The target is the addiction module toxin RelE, from bacteria: MNYDIKTTASFDKEAKRLSKHYVSFKNDYEILLDELSSNPQLGTDLGNGLRKIRMKIASKGKGKSGGARVISFTVIASAQDAVLNLLLIYDKSERSSISKKELEDLLRKNGFI

The starting antibody Fv, with heavy (HC) and light (LC) chains each numbered sequentially: VH: QVQLQQSDAELVKPGASVKISCKASGYTFTIDVYHWAKQKPEQGLEWIGYIFPQLGLIKYNEKFKGKATLTADKSSSTAYMQLNSLTSEDSAVYFCKRVGIRHWGQGTTLTVSS VL: DIQMTQSPASLSVSVGETVTITCRASENTDKYLAWYQQKQGKSPQLLVYAAKRLADGVPSRFSGSGSGTQYSLKINSLQSEDFGSYYCQHTGDEWSTFGGGTRLEIK

Here is the predicted structure of the unmutated complex.
């Protein structure tokens, strides 16, 4: 299975905001991207192609549990190809979780349902 | 296969400018961070800066501010570095690299000669 | 800028020996240090990132260690394909710099 990684407008907006807030963000993102390229099934399976991925934010001084969360959605494009869509990133200190309703709204907003 | 293909070697005169390209293929260009480095013959590596096209972030080594300008063209999946006001001190091999798969371009040799 | 002092500048060793290369930063780089191998005429190849994580396809005889301002790359049971130049790099947003390099030659 060949994976390509893409982001959504929702992800990009929040990533840009976090990058201005946390000086380490670019490096932390580079590490996550490398991990996802090696393991596209990283994180917790939320069902229906959705996953929750923990991302360390080094300038917070905490581990992955105290950093950010990335919501991904996997689309199977063929027997051999898939796209891992990064739908949203959120700072764990600003919000603790994301509901099924919000996940469904996020998918609809980005045209996946 | 993921690849970074850099433009061909350049021979230029002092005072000119040059624009070196780094074309990405086999992967979505904009989600990655592209770094540039300089290496003079038989010498070490010197970091120039990076560009993160998706977020519009650009950072330069202070030594290269004014010398180098980093840009990206999303439609052609190509990162660029322009070097201005060239002197013999700019003669080197220049590399681009991406982070997501830790891949380096093949290098572009720049020779500045009168 | 963070200065990276790499030592030794060159080293002559035999196949089968264990080699340690060190890199000292002028400031704390605790989370953002990489090691590269470069063969003559080739692009650098990533060996280690985030101080101690091996890149994909790198043999387990390579290992990175250290924290703060002091870092090491260790090569156990040196193979003939391991000679070349080695560089450390601070990979932070503001202070990305390379060490001066270590040329590893077969005795």
């Amino acid at each position: 299975m060949n994976y390509d990684i893409k982001t959504t407008a929702s992800f990009d907006k929040e990533a840009k905001r976090l990058s201005k807030h946390y000086v380490s963000f670019k490096n932390d993102y580079e590490i996550l991207l490398d991990e996802l390229s090696s393991n596209p099934q990283l994180g917790t399976d939320l069902g229906n192609g959705l996953r929750k991925i923990r991302m360390k934010i080094a300038s917070k001084g905490k581990g992955k549990s105290g950093g950010a969360r990335v919501i991904s959605f996997t689309v199977i494009a063929s027997a051999q190809d898939a796209v891992l869509n990064l739908l949203l990133i959120y700072d764990k200190s600003e919000r603790s979780s994301i509901s099924k309703k919000e996940l469904e709204d996020l998918l609809r907003k980005n045209g996946f349902i | 296969q993921v690849q970074l293909q850099q433009s061909d070697a350049e021979l230029v005169k002092p005072g000119a400018s040059v624009k070196i390209s780094c074309k990405a293929s086999g992967y979505t260009f904009t989600i990655d961070v592209y770094h540039w480095a300089k290496q003079k013959p038989e010498q070490g590596l010197e970091w120039i800066g990076y560009i993160f096209p998706q977020l519009g972030l650009i950072k330069y080594n202070e030594k290269f501010k004014g010398k180098a300008t980093l840009t990206a063209d999303k439609s052609s999946s190509t990162a660029y570095m322009q070097l201005n006001s060239l002197t013999s001190e700019d003669s080197a091999v220049y590399f681009c690299k991406r982070v997501g798969i830790r891949h380096w371009g093949q290098g572009t040799t720049l020779t500045v000669s009168s | 800028d963070i200065q990276m002092t790499q030592s030794p500048a060159s080293l002559s060793v035999s196949v089968g020996e264990t080699v340690t290369i060190t890199c000292r930063a002028s400031e704390n780089t605790d989370k953002y240090l990489a090691w590269y191998q470069q063969k003559q005429g080739k692009s650098p190849q990533l060996l280690v990132y985030a101080a101690k994580r091996l890149a994909d396809g790198v043999p387990s005889r390579f290992s990175g260690s250290g924290s703060g301002t002091q870092y090491s790359l260790k090569i156990n049971s040196l193979q003939s394909e391991d000679f070349g130049s080695y560089y450390c790099q601070h990979t932070g947003d503001e202070w990305s710099t390379f060490g001066g390099g270590t040329r590893l030659e077969i005795k």

All structures and binding effects here are computational predictions, and none was measured.

The first candidate changes Y to W at HC position 50 and T to F at LC position 91. The tyrosine rests against target K26, and the threonine grazes target K26 and N27. Predicted binding is weaker than for the starting design. No reliable pose emerges, though the two larger side chains may crowd this patch.

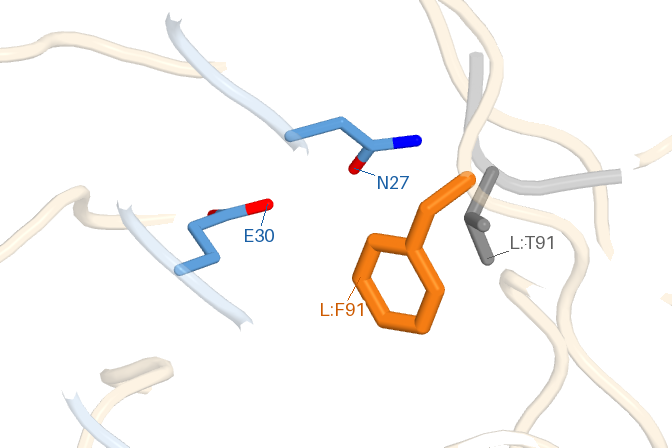
LC T to F at position 91 is shown with target N27 and E30, with old side chains gray, new ones orange and target residues blue. Throughout, dashed lines are the polar contacts of just the one model drawn; the description keeps to bonds found in a majority of the models.

The next candidate changes Y to R at HC position 50, beside target K26, and L to M at HC position 55, which lies against target A15 and K16. The pair is expected to hurt badly. The pose is uncertain, but arginine may be repelled by the target lysine.

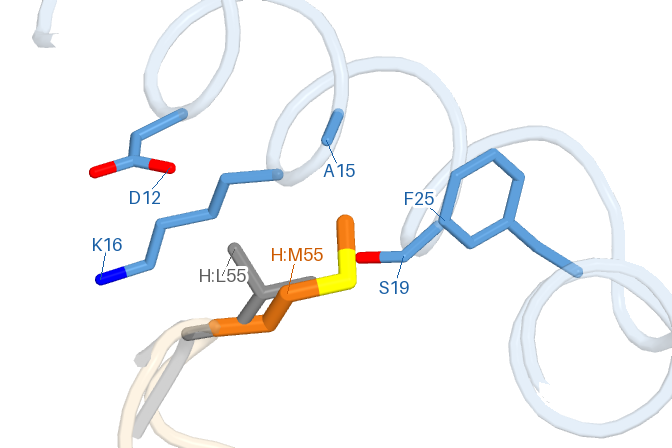
HC L to M at position 55 is overlaid on the earlier pose near target A15, K16 and S19.

In HC CDR1, Y to L at position 27 accompanies I to Y at position 31. Y27 contacts target I5 and hydrogen-bonds to target S37, while I31 covers target I5 and T7 and bonds through its backbone to target Y29. The candidate is predicted to bind much more weakly. Its placement is unresolved; losing the hydroxyl at 27 or adding bulk at 31 could be responsible.

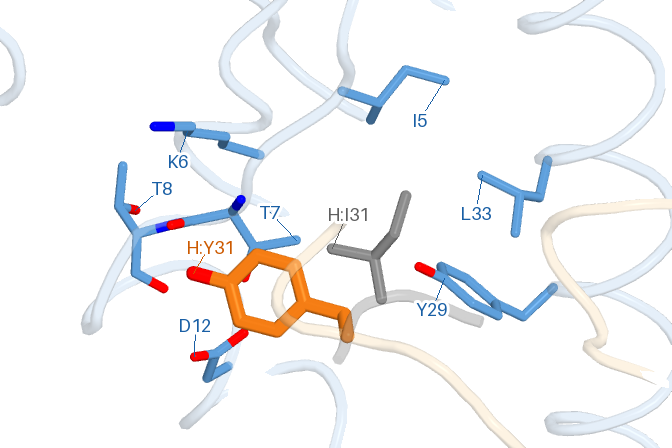
HC I to Y at position 31 is overlaid on the earlier pose near target I5, T7 and Y29.

Another candidate combines V to L at HC position 33, V to A at HC position 99 and G to S at LC position 92. Both valines touch target E30, the first also meets target K26, and the glycine brushes target N27. The combination is predicted to be harmful. Without a dependable pose, no single mutation can be blamed.

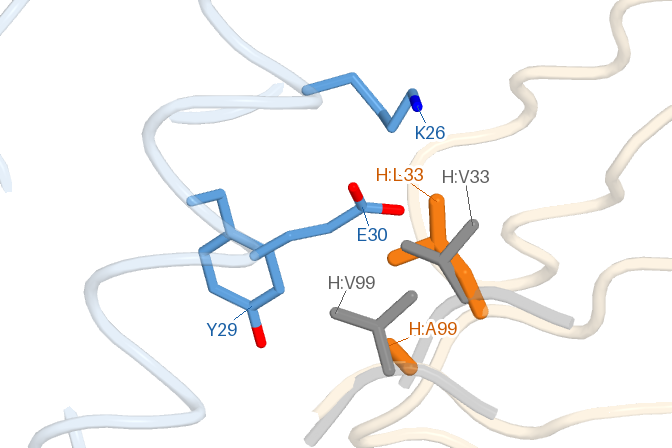
HC V to A at position 99 and V to L at position 33 are overlaid on the earlier pose near target K26 and E30.

Y to P at HC position 27 comes with Y to R at LC position 49 and G to E at LC position 92. The HC tyrosine engages target I5 and S37; the LC residues skim target D34 and N27, respectively. Predicted binding is weaker, and the pose is unsettled. Adding proline and removing glycine may both restrict the loop backbones.

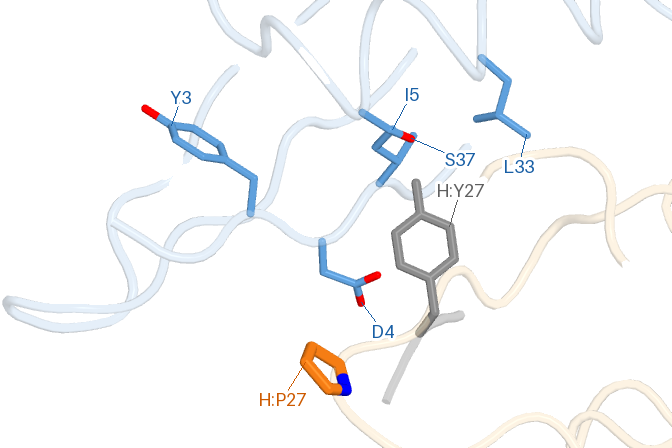
HC Y to P at position 27 is overlaid on the earlier pose near target I5 and S37.

In HC CDR2, F to Y at position 52 joins L to D at position 55. These residues lie against target Y29 and target A15 and K16, respectively. The mutations are expected to hurt. The new contacts are uncertain, but both add polarity where nonpolar packing may be preferred.

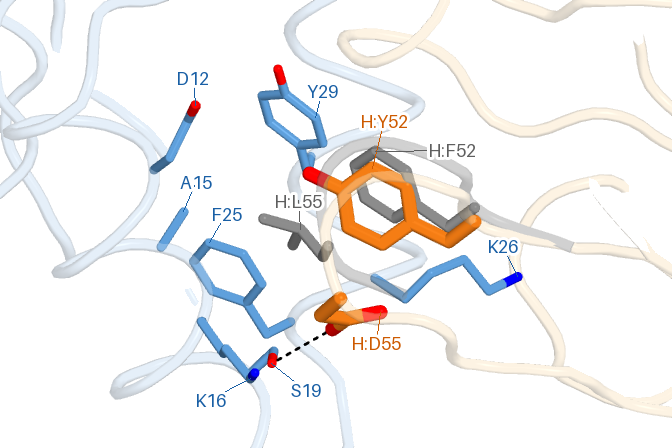
HC L to D at position 55 and F to Y at position 52 appear with target A15, K16 and Y29.

The following candidate changes Q to E at HC position 54, L to R at HC position 57 and D to N at LC position 93. The glutamine hydrogen-bonds to target T7 and D12, the leucine grazes target S19, and the aspartate lightly meets target V23, S24, K26 and N27. It is predicted to bind far more weakly, with no clear pose. Glutamate would lose the amide's hydrogen-bond donor and might repel target D12.

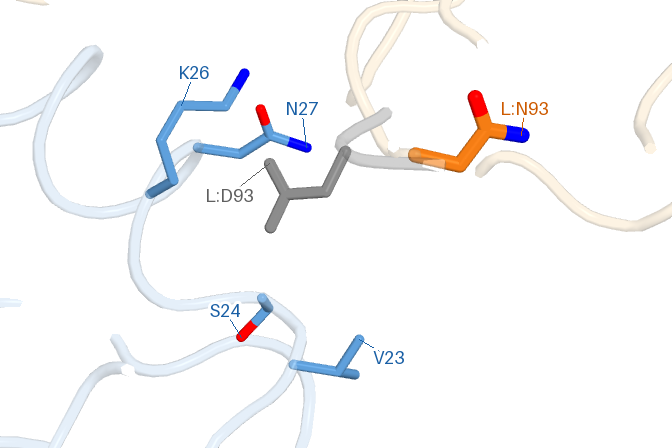
LC D to N at position 93 is overlaid on the earlier pose near target V23, K26 and N27.

L to T at HC position 55, against target A15 and K16, is combined with Y to D at LC position 49, near target D34, and D to S at LC position 93, near target K26. The set is predicted to be very harmful. No pose is trustworthy, though reduced packing and an acid facing target D34 are plausible causes.

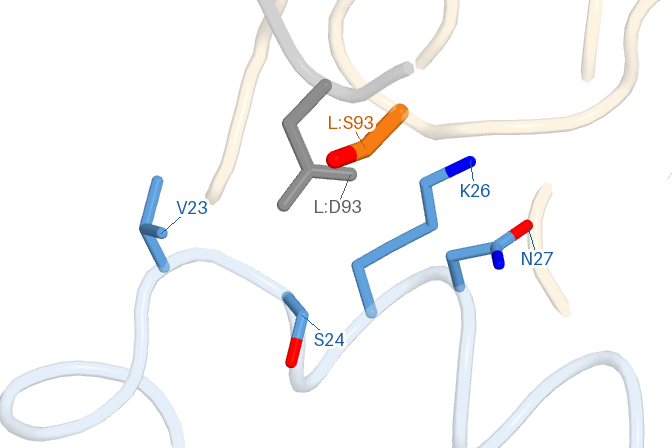
LC D to S at position 93 appears with target V23, S24, K26 and N27.

V to L at HC position 33, in contact with target K26 and E30, is now tested alone. Predicted binding is much stronger, and this candidate becomes the current lead. Leucine keeps both partners, and its longer reach may reseat CDR1: HC F29 now touches target I5, and HC T30 pairs with that residue's backbone. Hydrogen bonds from HC T28 to target D4 and from HC I31 to target Y29 are lost. The earlier setback involving this leucine therefore probably arose from its companion mutations.

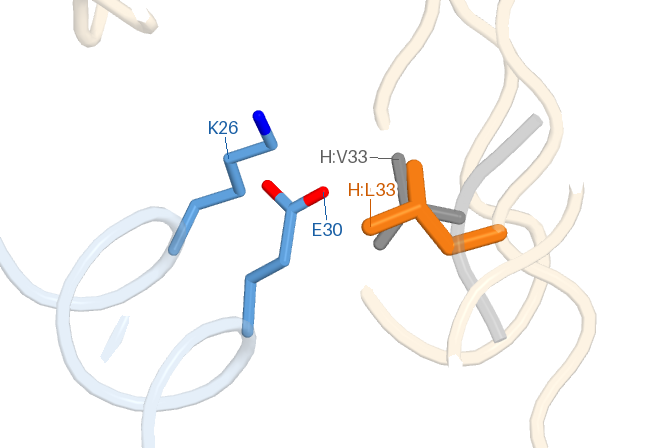
HC V to L at position 33 appears with target K26 and E30.

Next comes T to N at HC position 30, where threonine bonds to the backbone of target I5 and T7 and touches target K6. This is expected to hurt considerably. No credible pose is found, and since asparagine can also form hydrogen bonds, the contacts do not explain the loss.

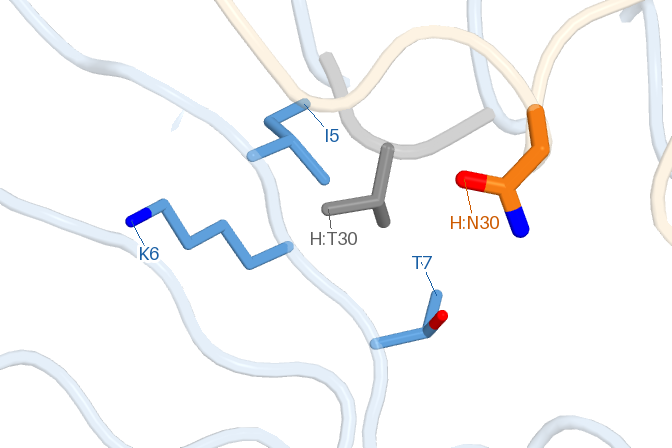
HC T to N at position 30 is overlaid on the earlier pose near target I5, K6 and T7.

Y to V at LC position 49 replaces a framework residue that now spans target I31, D34 and E35. The candidate is predicted to bind more weakly than the current lead. Valine reaches only target D34, suggesting that the broad ring is needed to cover this helix. A new salt bridge from LC D30 to target K56 does not compensate.

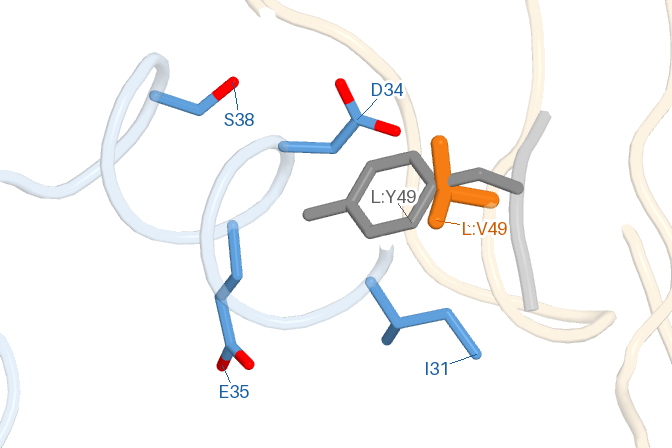
LC Y to V at position 49 appears with target I31, D34 and E35.

Two LC mutations follow: K to R at position 31, which has no stable target contact, and T to S at position 91, whose backbone bonds to target N27. Together they are expected to help, and both enter the current lead. Serine preserves the backbone bond, while arginine forms a salt bridge with target D28 and lies against target I31. These contacts may outweigh its proximity to the positive target K56, although neither mutation is tested alone.

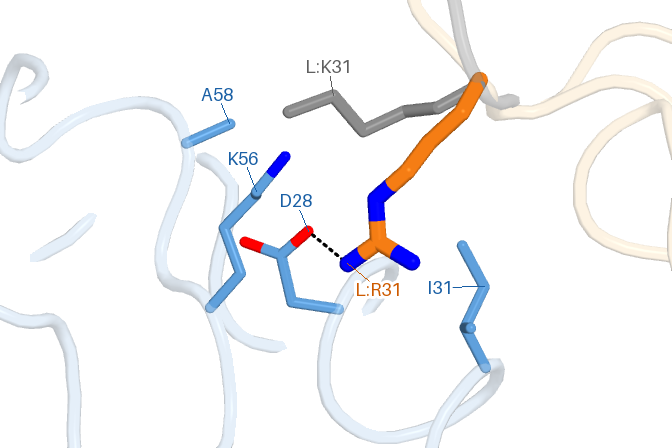
LC K to R at position 31 appears with target D28, I31 and K56.

On the HC, F to S at position 29 is paired with G to D at position 56. The phenylalanine rests on target I5, and the glycine just reaches target K16. Predicted binding is stronger, so both are carried forward. Serine hydrogen-bonds to the backbone of target I5, HC I31 gains packing against that residue, and aspartate makes a salt bridge with target K16. Either new polar link could account for the gain, which comes despite HC L55 losing target S19 and K26.

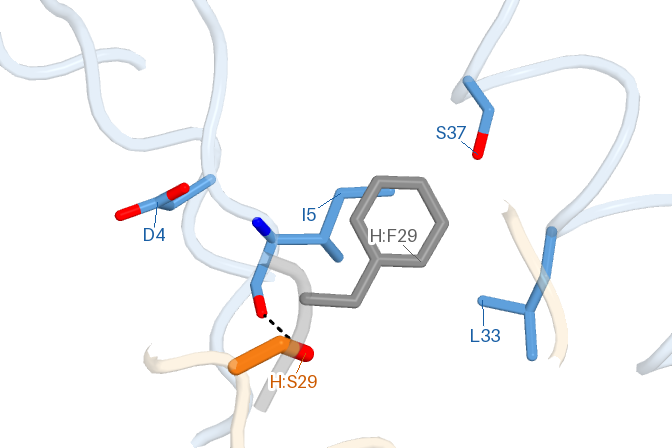
HC F to S at position 29 appears with target D4, I5 and L33.

A further candidate changes Q to Y at HC position 54 and R to D at LC position 31. The glutamine bonds to target D12 and Y29, and the arginine pairs with target D28. Predicted binding is far weaker, and the pose is indeterminate. Charge reversal probably turns the salt bridge into repulsion, and tyrosine may not reproduce the amide's bonds.

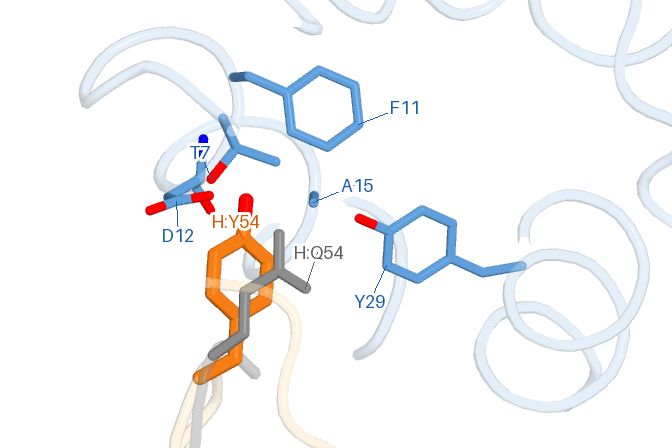
HC Q to Y at position 54 is overlaid on the earlier pose near target T7, D12 and Y29.

G to D at HC position 26, which lacks a lasting contact, joins Q to I at HC position 54, bonded to target D12 and Y29, and Y to R at LC position 49, against target D34 and E35. The trio is predicted to be strongly harmful. No firm pose results, but isoleucine cannot keep the side-chain hydrogen bonds, and arginine may cover the helix less well than tyrosine.

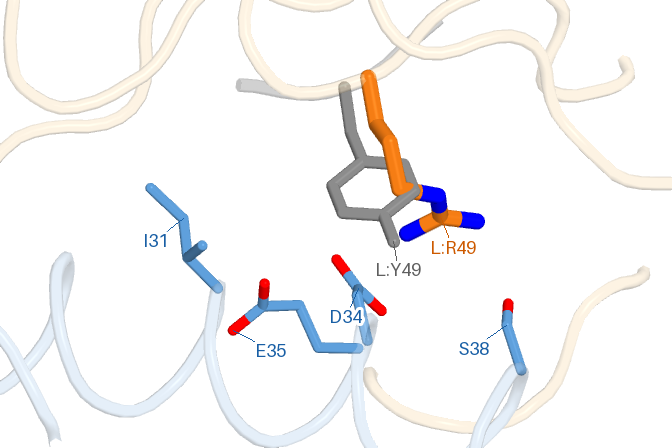
LC Y to R at position 49 is overlaid on the earlier pose near target I31, D34 and E35.

G to R at HC position 100, in CDR3, accompanies D to E at LC position 93. The glycine skims target D34 and S37, and the aspartate touches target V23. This pair is expected to hurt. Arginine reaches target I5 and bonds to target S37, and glutamate adds target K26. However, HC H35 loses its bond to target E30, HC T28 its bond to target D4, and HC V99 its packing with target L33, so the new contacts may displace more useful ones.

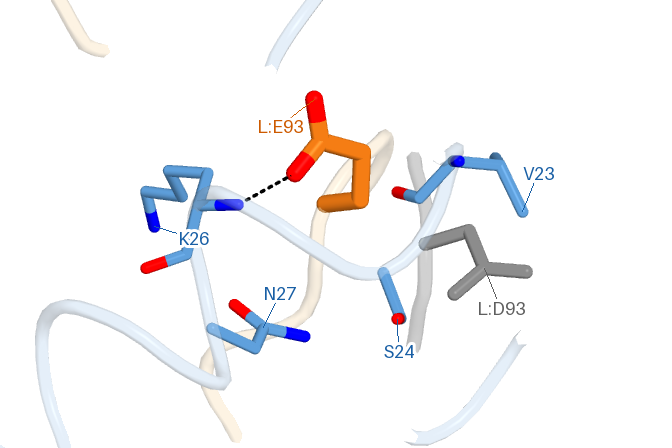
LC D to E at position 93 appears with target V23 and K26.

Another combination is T to N at HC position 30, G to L at HC position 100 and W to Y at LC position 95. The threonine bonds to target T7, the glycine lightly meets target D34 and S37, and the tryptophan has no persistent contact. The candidate is predicted to bind more tightly and becomes the current lead. Leucine settles against target I5 and L33, asparagine keeps the bonds to target T7, and tyrosine makes no steady contact. HC Q54 gains a bond to target T7, while HC T28 loses target D4 and HC L33 loses target K26. Nonpolar packing by the new leucine is a plausible but unisolated cause. Asparagine, unfavorable alone earlier, appears tolerated in this setting.

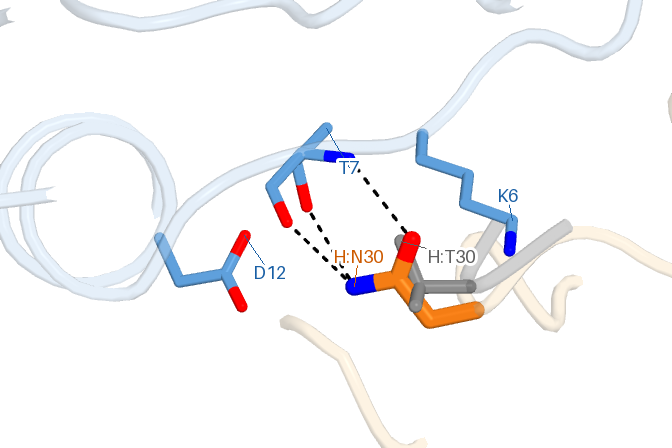
HC T to N at position 30 appears with target K6, T7 and D12.

This last lead is the best overall, with a confidently modelled interface and much stronger predicted binding than the start: VH: QVQLQQSDAELVKPGASVKISCKASGYTSNIDLYHWAKQKPEQGLEWIGYIFPQLDLIKYNEKFKGKATLTADKSSSTAYMQLNSLTSEDSAVYFCKRVLIRHWGQGTTLTVSS VL: DIQMTQSPASLSVSVGETVTITCRASENTDRYLAWYQQKQGKSPQLLVYAAKRLADGVPSRFSGSGSGTQYSLKINSLQSEDFGSYYCQHSGDEYSTFGGGTRLEIK

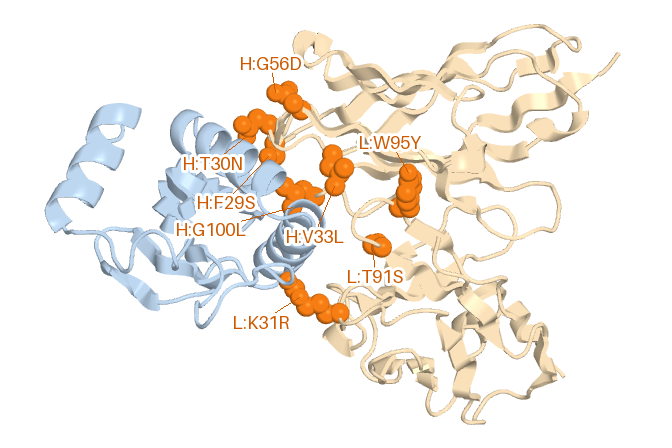
The whole final complex shows the target in pale blue, the binder in pale orange and side chains that differ from the start as orange spheres.

The predictions favor nonpolar side chains over the target's I5, Y29 and L33 patch, supplied by HC I31, F52, L55, V99 and L100. Leucine at HC position 33, against target E30, is the only gain isolated to one mutation. Aromatic cover comes from HC Y50 on target K26 and LC Y49 on target D34 and E35.

Around this packing, they favor compact polar residues at HC positions 29 and 30 for the target strand at I5 and T7, HC Q54 for target T7, D12 and Y29, and HC H35 for target E30. Complementary charges link HC D56 to target K16, LC R31 to target D28 and LC R53 to target E35.

They disfavor shrinking LC Y49 and, on weaker evidence from combined mutations, replacing HC Y50, Q54 or L55, placing arginine at HC position 100, or setting acids opposite target D12, D28 or D34.